# Side-chain replacements in a minibinder for a Deinococcus alkaline-shock protein

The target is an alkaline-shock protein from Deinococcus, possibly a single domain of it: MLNISKDVIIGIAGFTLQNVSGVKSPTKTIKVDREQDQVSLDLGLTISYGANLLKLCSEVQRSVAENIELMTGLKVRAVNVTVQSVVE

The starting design is an 89-residue minibinder: NKLRFILDKKKVFDDLEQPDGMKKGKLEFYYEDEEDEDEDGIIRFELEYEIKDDKAYITLYSEQSEEKIKKFAEEKLGIDIEDAIIEQV

Modelled complex:
Amino acid sequence: MLNISKDVIIGIAGFTLQNVSGVKSPTKTIKVDREQDQVSLDLGLTISYGANLLKLCSEVQRSVAENIELMTGLKVRAVNVTVQSVVE
Amino acid sequence: NKLRFILDKKKVFDDLEQPDGMKKGKLEFYYEDEEDEDEDGIIRFELEYEIKDDKAYITLYSEQSEEKIKKFAEEKLGIDIEDAIIEQV
Repeated sequence: MLNISKDVIIGIAGFTLQNVSGVKSPTKTIKVDREQDQVSLDLGLTISYGANLLKLCSEVQRSVAENIELMTGLKVRAVNVTVQSVVE
Repeated sequence: NKLRFILDKKKVFDDLEQPDGMKKGKLEFYYEDEEDEDEDGIIRFELEYEIKDDKAYITLYSEQSEEKIKKFAEEKLGIDIEDAIIEQV
């Protein structure tokens, strides 16, 4: 049985973000709040200029939540996204 | 100021399926106004969305005018304001 730490959850989120087209460079911030079997995340992102922000951020939310739930069995309660920079 | 946009889910999220736990969300955007290199320089938009049935309910608020809020929605979020029901809240 897998022991799930916040660092593991952060790692899954970071890896997932590297594979989302339109998300630039490593995420500036990943904060995880866990209550028993439920997890909430706060992500700070840098996004490519010209991307549809809402679609991209929604894809980020979906992908991160799905990967965490698949790999850990925990329930993701929320993925809150802050777009901190939009770059060329 | 605070405006709510109601439109078909597909026009905002395309055919993307959201997990049950992600049918609501909060987004924050920090945007540099290129017209304004000096004053505040950074404009903050906060967005709350909810997907219910086939509709997307998008609440966008900012200290900016309603005109700038609508402009942000069109230009950066891809919301067609002519297809949306717009409510002041």

The site on the target spans a helix (Leu53 to Glu69), a strand (Ala78 to Ser85) and nearby loops. The binder's second strand pairs with the target strand, while its helices and a loop meet the target helix.

All structures and binding effects here come from computation, not experiment. Each mutant is built on, and compared with, the best design so far, which I call the template.

## Mutant 1

The binder gets aspartate in place of Gly25, methionine in place of Glu28, tyrosine in place of Phe29 and isoleucine in place of Tyr49. On the target, Gly25 grazes Gln61, Glu28 pairs with the strand, Phe29 packs against Leu53 and Val83, and Tyr49 hydrogen-bonds to Gln61.

Compared with the template, this binder shows a predicted loss of affinity. It has no reliable pose, so the cause is unclear, though isoleucine cannot supply tyrosine's hydrogen bond.

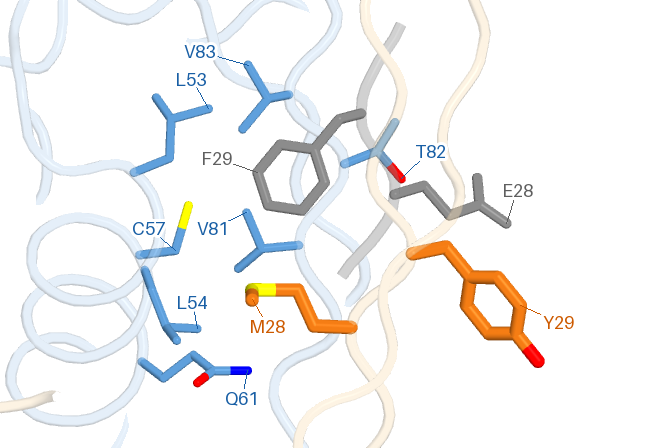
Tyrosine and methionine at binder positions 29 and 28, laid onto the earlier pose near target Leu53, Thr82 and Val83, with old side chains gray, new ones orange and target residues blue. Here and below, any dashes link polar atoms that lie close in one sampled model; a bond that most other predictions lack is treated as absent in the text.

## Mutant 2

Here we have phenylalanine in place of Val12, proline in place of Leu27 and methionine in place of Ile58. Val12 and Ile58 touch target Leu54; Leu27 touches target Cys57 and Val81.

Following these replacements, the target is predicted to be bound far worse, and no dependable pose emerges. Proline is a natural suspect, since it lacks the backbone NH that a strand needs for pairing.

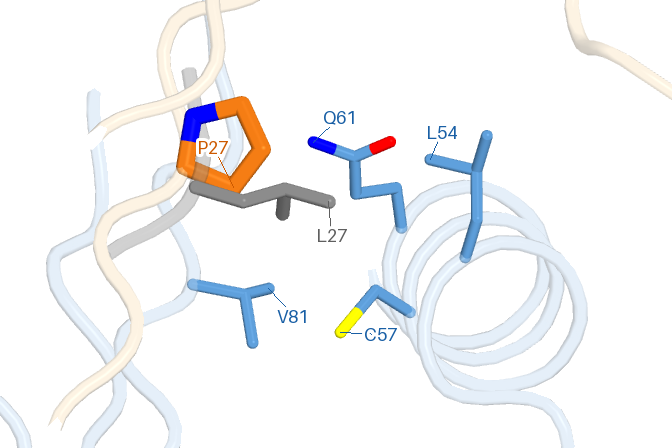
Proline in place of binder Leu27, with target Leu54, Cys57, Gln61 and Val81.

## Mutant 3

This mutant has only methionine in place of Leu27, the strand residue resting on target Cys57 and Val81.

It is predicted to bind more avidly than the template, and takes over that role. Met27 lies along the target helix, against Leu54, Cys57, Ser58 and Gln61. Its longer, unbranched side chain presumably reaches surface that leucine cannot.

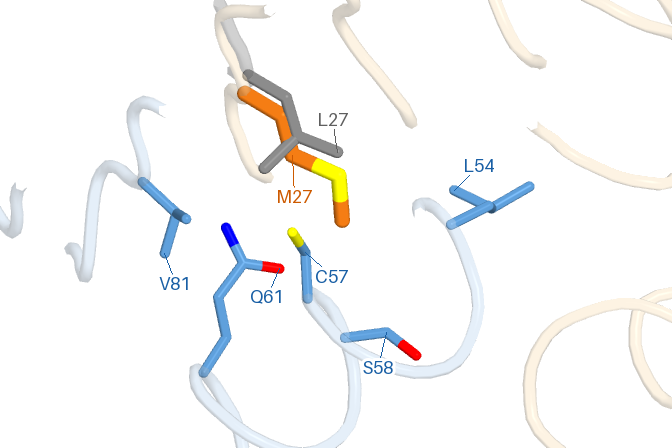
Methionine in place of binder Leu27, with target Leu54, Cys57, Ser58, Gln61 and Val81.

## Mutant 4

The replacements are arginine in place of Lys11, methionine in place of Glu28, phenylalanine in place of Leu77 and leucine in place of Ile79. On the target, Lys11 grazes Lys55, Glu28 hydrogen-bonds to Thr82, Leu77 touches Asn52, Leu53 and Leu54, and Ile79 touches Leu54.

Predicted affinity sinks below the template's. Phe77 keeps leucine's contacts, but Met28 drops the hydrogen bond to target Thr82 and Leu79 hardly reaches target Leu54. Either loss could contribute.

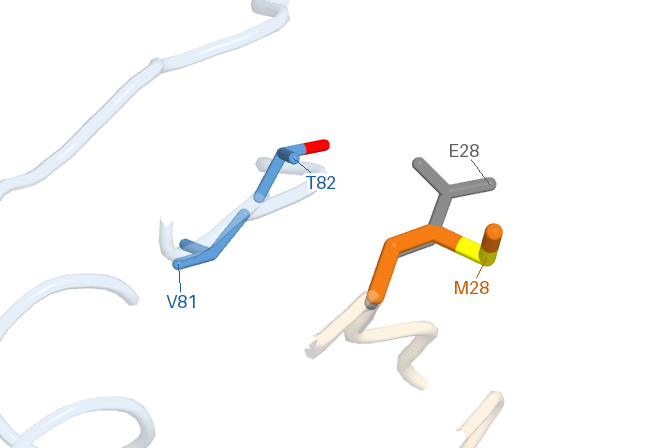
Methionine in place of binder Glu28, with target Val81 and Thr82.

## Mutant 5

The binder's pairing strand gets lysine in place of Glu28 and leucine in place of Phe29. Glu28 makes backbone hydrogen bonds with target Val81 and Val83, while Phe29 covers target Leu53 and Val83.

Relative to the template, the computed loss of affinity is large. Leu29 keeps the same partners, but binder residues 26 and 28 both lose their pairing with target Val81. A frayed sheet is a plausible explanation.

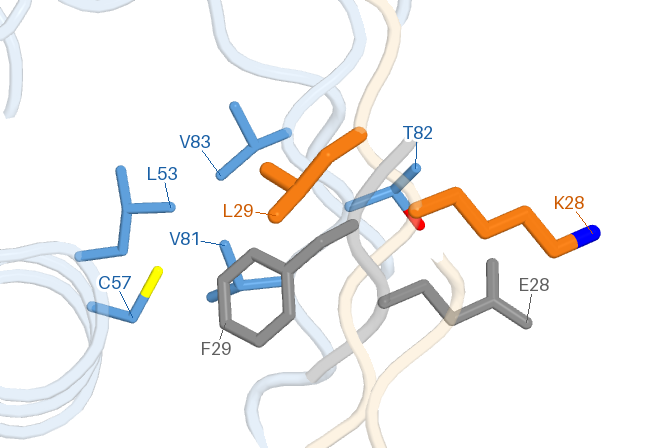
Lysine and leucine at binder positions 28 and 29, with target Leu53, Val81, Thr82 and Val83.

## Mutant 6

A binder loop gets lysine in place of Leu16 and asparagine in place of Gly21. Leu16 only brushes target Arg62, and Gly21 brushes target Val76 and Arg77.

With these changes, the target should be bound better, according to the prediction, and this becomes the template. Lys16 packs against target Arg62 and hydrogen-bonds to it through the backbone, while Asn21 edges toward target Glu69. A better-seated loop may outweigh the like charges.

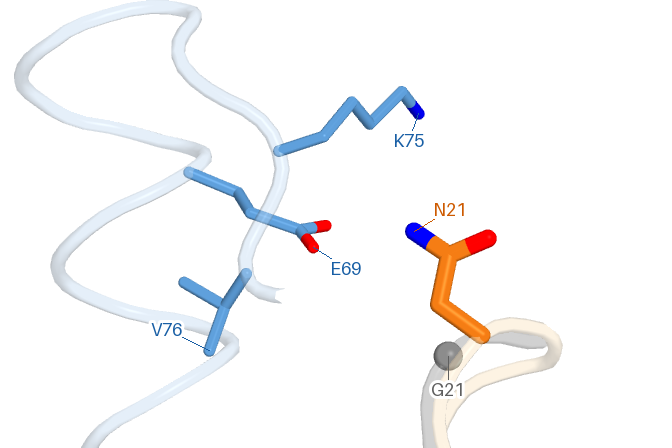
Asparagine in place of binder Gly21, with target Glu69, Lys75 and Val76.

## Mutant 7

Next come tryptophan in place of Asn21, which lightly touches target Glu69 and its surroundings, and phenylalanine in place of Glu28, which hydrogen-bonds to target Thr82.

This variant is expected to bind less avidly than the template. Trp21 spreads over target Gln61, Ala65 and Arg77 to Val79, but binder Gln18 and Met22 lose target Gln61, and Phe28 cannot hydrogen-bond to Thr82. The big ring may displace its neighbours.

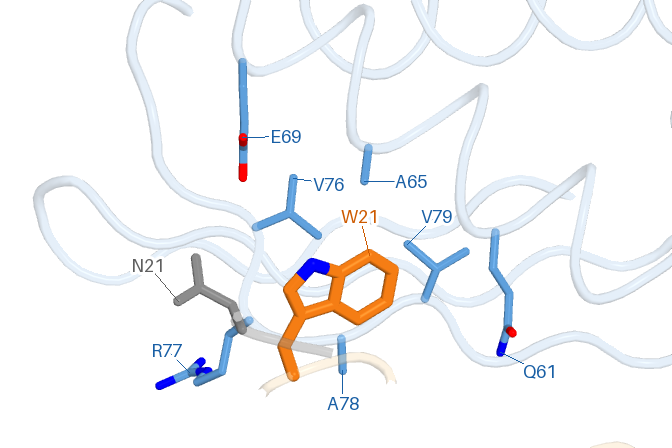
Tryptophan in place of binder Asn21, with target Gln61, Ala65, Arg77, Ala78 and Val79.

## Mutant 8

The sole replacement is threonine in place of Glu28, across from target Thr82.

Modelled affinity stays about level with the template, which is retained. Thr28 keeps the backbone pairing and packing without the hydrogen bond to target Thr82. That bond therefore looks dispensable, at least with a strand-favoring residue like threonine, and is a weak explanation for mutants 4 and 7.

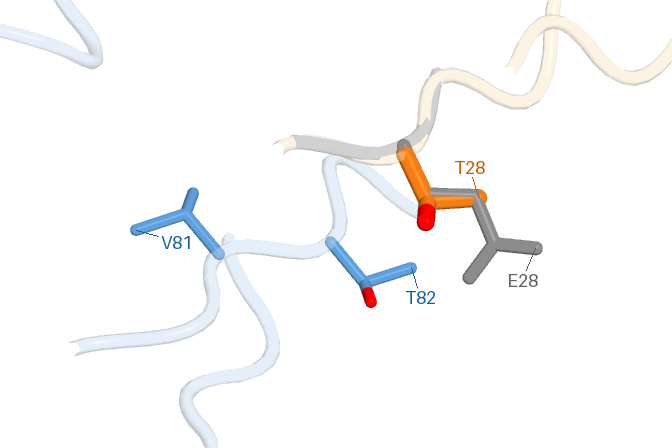
Threonine in place of binder Glu28, with target Val81 and Thr82.

## Mutant 9

Threonine in place of Glu28, on the pairing strand, is joined by asparagine in place of Asp40 and leucine in place of Ile81, both loop residues without steady target contact.

Against the template, this binder shows essentially no change in predicted affinity, and is set aside. Thr28 behaves as before, and the other two stay off the interface.

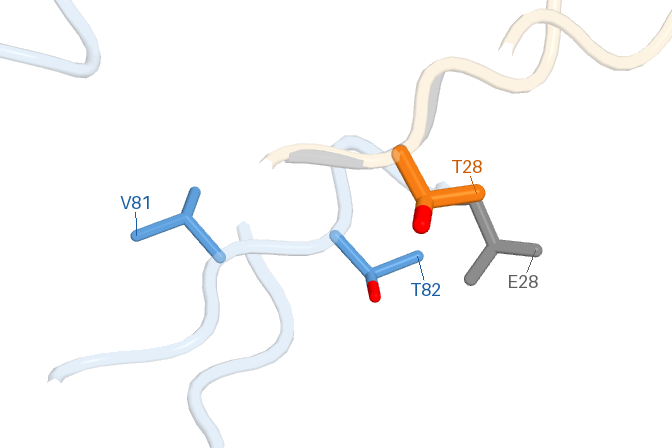
Threonine at binder position 28, with target Val81 and Thr82.

## Mutant 10

This one has alanine in place of Val12, glycine in place of Asp14, threonine in place of Glu28 and asparagine in place of Lys76. On the target, Val12 touches Leu54, Asp14 forms a salt bridge with Lys55, Glu28 pairs with the strand, and Lys76 bonds backbone to backbone with Leu53.

After these replacements, the target is expected to be bound better, giving a new template. The salt bridge goes and Ala12 hardly touches the target, while Thr28 and Asn76 keep their backbone bonds. Binder Phe13 regains target Leu54, and binder Tyr49 regains its hydrogen bond to target Gln61. Smaller side chains may let the binder's first helix settle.

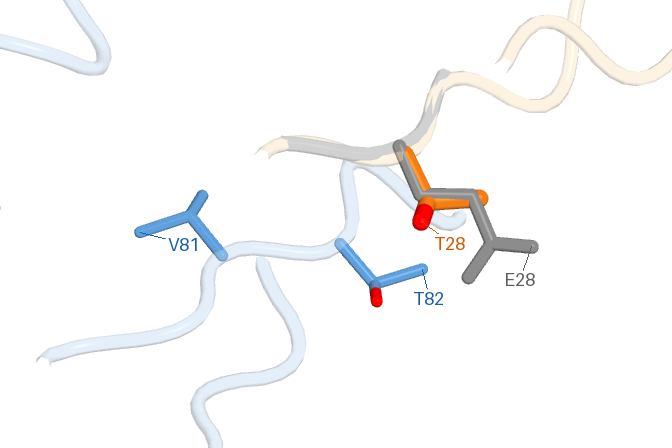
Threonine in place of binder Glu28, beside target Val81 and Thr82.

## Mutant 11

We now have leucine in place of Met22, which touches target Ala65, Val76 and Ala78, and lysine in place of Asn76, which bonds to target Leu53.

This variant is predicted to bind about as well as the template, which stays. Leu22 shifts to target Gln61, and Lys76 keeps the same backbone bond. Both positions seem to have some latitude.

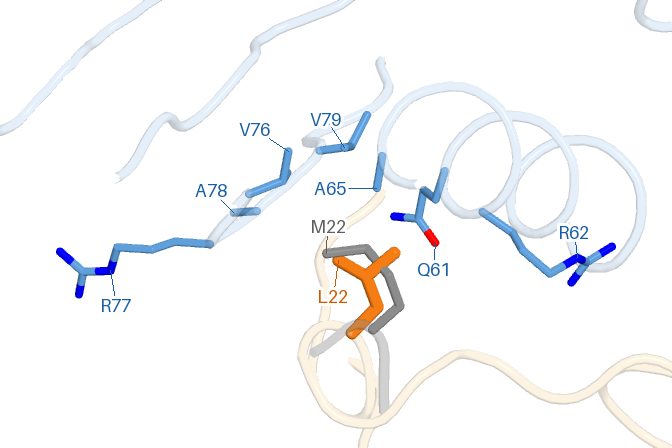
Leucine in place of binder Met22, with target Gln61, Ala65, Val76 and Ala78.

## Mutant 12

The binder gets methionine in place of Ala12, which grazes target Leu54 and Lys55, and tyrosine in place of Glu17, which grazes target Arg62.

Its computed affinity falls far below the template's. Met12 reaches target Leu54 and Tyr17 adds little, while binder Lys16 and Pro19 stop packing on target Arg62. Extra bulk may lever the loop away; removing an acid near arginine could also hurt.

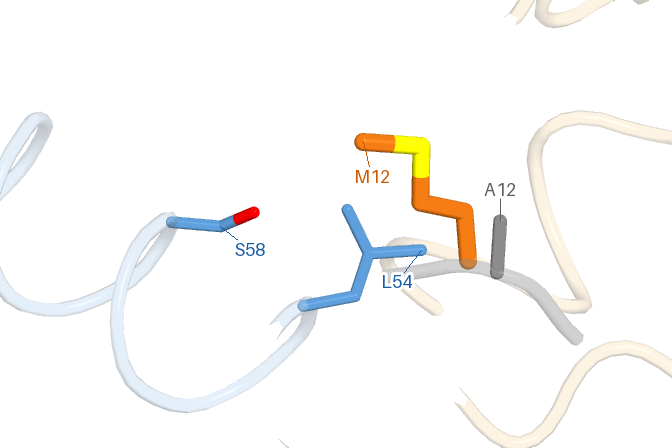
Methionine in place of binder Ala12, with target Leu54 and Ser58.

## Mutant 13

The replacements are leucine in place of Ala12, asparagine in place of Phe13, leucine in place of Lys16 and arginine in place of Lys26. On the target, Ala12 grazes Leu54, Phe13 covers Leu54 and Ser58, Lys16 touches Arg62, and Lys26's backbone bonds to Gln61.

Compared with the template, the predicted loss of affinity is large. Leu12 has no steady contact, Asn13 and Leu16 move to target Asn52 and Leu54 respectively, and Arg26 bonds to target Asn80 and Val81. Binder Asn21 loses hydrogen bonds to target Glu69 and Val76. Removing the aromatic ring may have unseated this region.

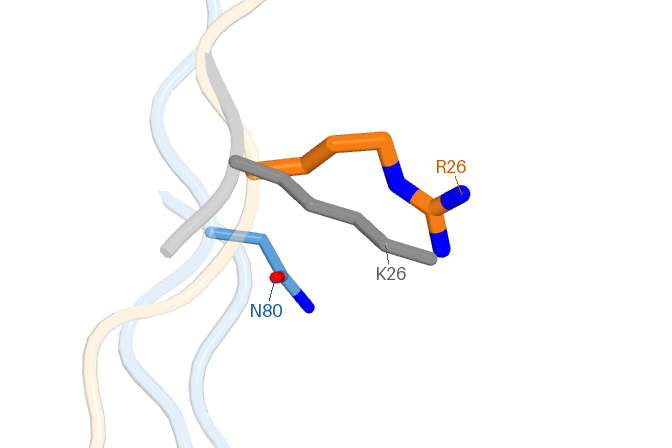
Arginine in place of binder Lys26, with target Asn80.

## Mutant 14

This mutant isolates leucine in place of Ala12, at the edge of target Leu54 and Lys55.

Following this replacement, the target is predicted to be bound worse. Leu12 packs against target Leu54, but binder Lys16 and Leu77 lose their packing on target Arg62 and Leu53 respectively. Bulk here apparently costs more than it adds.

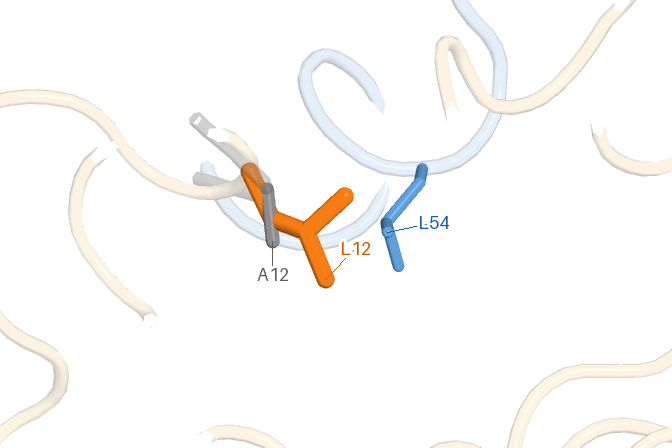
Leucine in place of binder Ala12, with target Leu54.

## Mutant 15

Here methionine in place of Gln18, which hydrogen-bonds to target Arg62, accompanies leucine in place of Tyr31 and threonine in place of Tyr61. Neither tyrosine steadily touches the target.

This variant is predicted to bind more avidly, and becomes the template. Met18 packs against target Ser58 and Arg62, plausibly along arginine's aliphatic stem. The other two remain out of contact, though they could matter through the binder's fold.

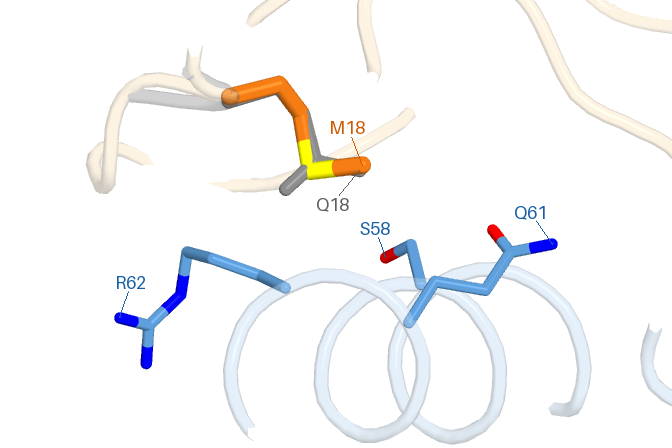
Methionine in place of binder Gln18, with target Ser58, Gln61 and Arg62.

## Mutant 16

The binder gets isoleucine in place of Met18, serine in place of Phe72, leucine in place of Asn76 and tyrosine in place of Leu77. Met18 touches target Ser58 and Arg62. The other three pack around target Leu53, with Leu77's backbone also bonding to target Asn52.

Modelled affinity drops below the template's. Ile18 misses target Ser58, Ser72 and Leu76 no longer pack on target Leu53, and Tyr77 loses the Asn52 bond. Thinner cover over that exposed leucine is one likely cost.

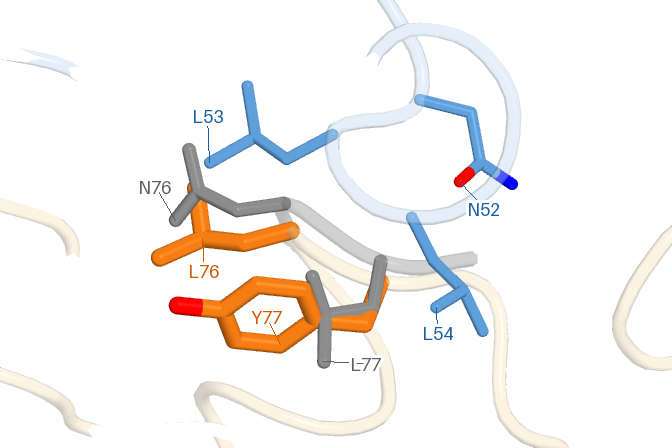
Leucine and tyrosine at binder positions 76 and 77, with target Asn52, Leu53 and Leu54.

## Mutant 17

This one has tyrosine in place of Lys11, aspartate in place of Tyr49 and tyrosine in place of Leu77. On the target, Lys11 grazes Lys55, Tyr49 packs and hydrogen-bonds at Gln61, and Leu77 touches Asn52, Leu53 and Leu54.

Relative to the template, this binder shows a large computed loss of affinity. Tyr11 and Asp49 make no steady contact, and Tyr77 keeps only target Leu54. Aspartate is probably too short to reach target Gln61, though its share of the loss is unknown.

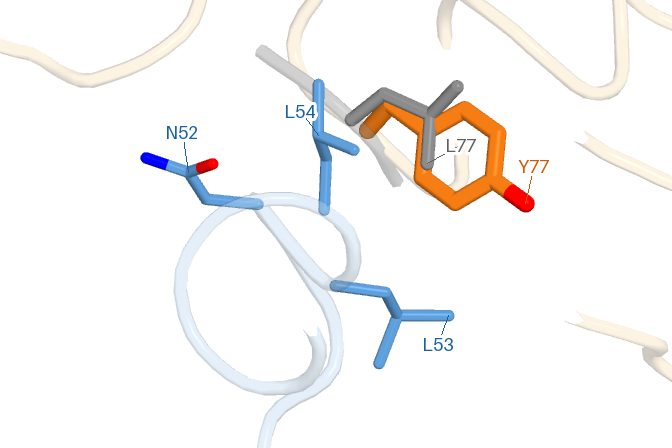
Tyrosine in place of binder Leu77, with target Asn52, Leu53 and Leu54.

## Mutant 18

The replacement is valine in place of Ala12, which barely reaches target Leu54; valine is the starting residue.

With it, the target is expected to be bound worse than by the template. Val12 touches target Leu54, but binder Phe13 loses that contact, and binder Met18 and Tyr49 lose packing on target Ser58 and Gln61 respectively. Even modest bulk seems to crowd the interface, suggesting that alanine contributed to mutant 10's gain.

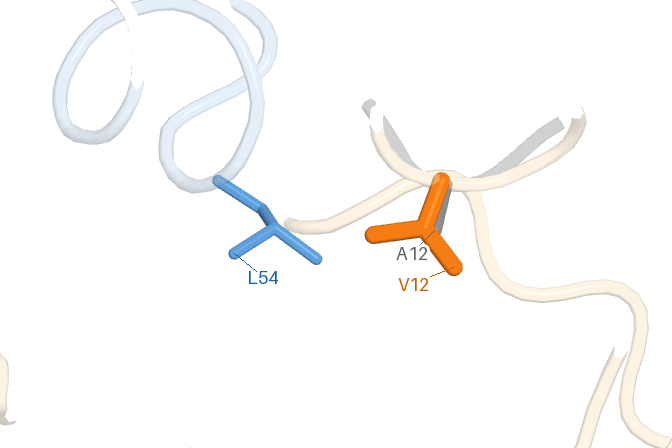
Valine in place of binder Ala12, with target Leu54.

## What this target wants from a binder

The best design is mutant 15, which includes the replacements from mutants 3, 6 and 10. It has a confidently modelled interface and is predicted to bind far better than the start.

Its sequence is: NKLRFILDKKKAFGDKEMPDNMKKGKMTFYLEDEEDEDEDGIIRFELEYEIKDDKAYITLTSEQSEEKIKKFAEENLGIDIEDAIIEQV

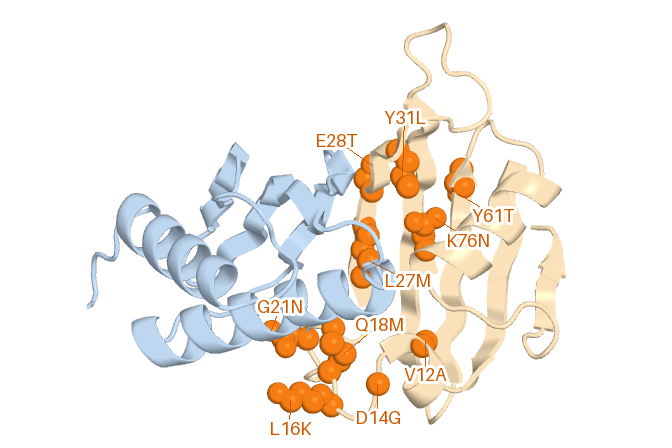
The final complex, with the target pale blue, the binder pale orange and side chains that differ from the start as orange spheres.

The predictions favor an intact binder strand at positions 26 to 30, paired with target Val81 and Val83. Threonine or glutamate serves at 28. They also favor hydrophobic cover for target Leu53 and Leu54, supplied by binder Phe13, Met27, Phe29, Leu47, Ile58, Phe72 and Leu77.

Along the target helix, they favor flexible methionine at binder positions 27 and, less certainly, 18. Binder Tyr49 hydrogen-bonds to target Gln61, binder Asn21 to target Glu69 and Val76, and binder Met22 packs near target Ala65.

The clearest thing to avoid is bulk at binder position 12, where alanine is predicted to beat valine and leucine despite touching less. Proline in the pairing strand, tryptophan at 21, tyrosine at 77 and removal of the rings at 13, 29, 49 or 72 also look unfavorable, though each appears only alongside other replacements.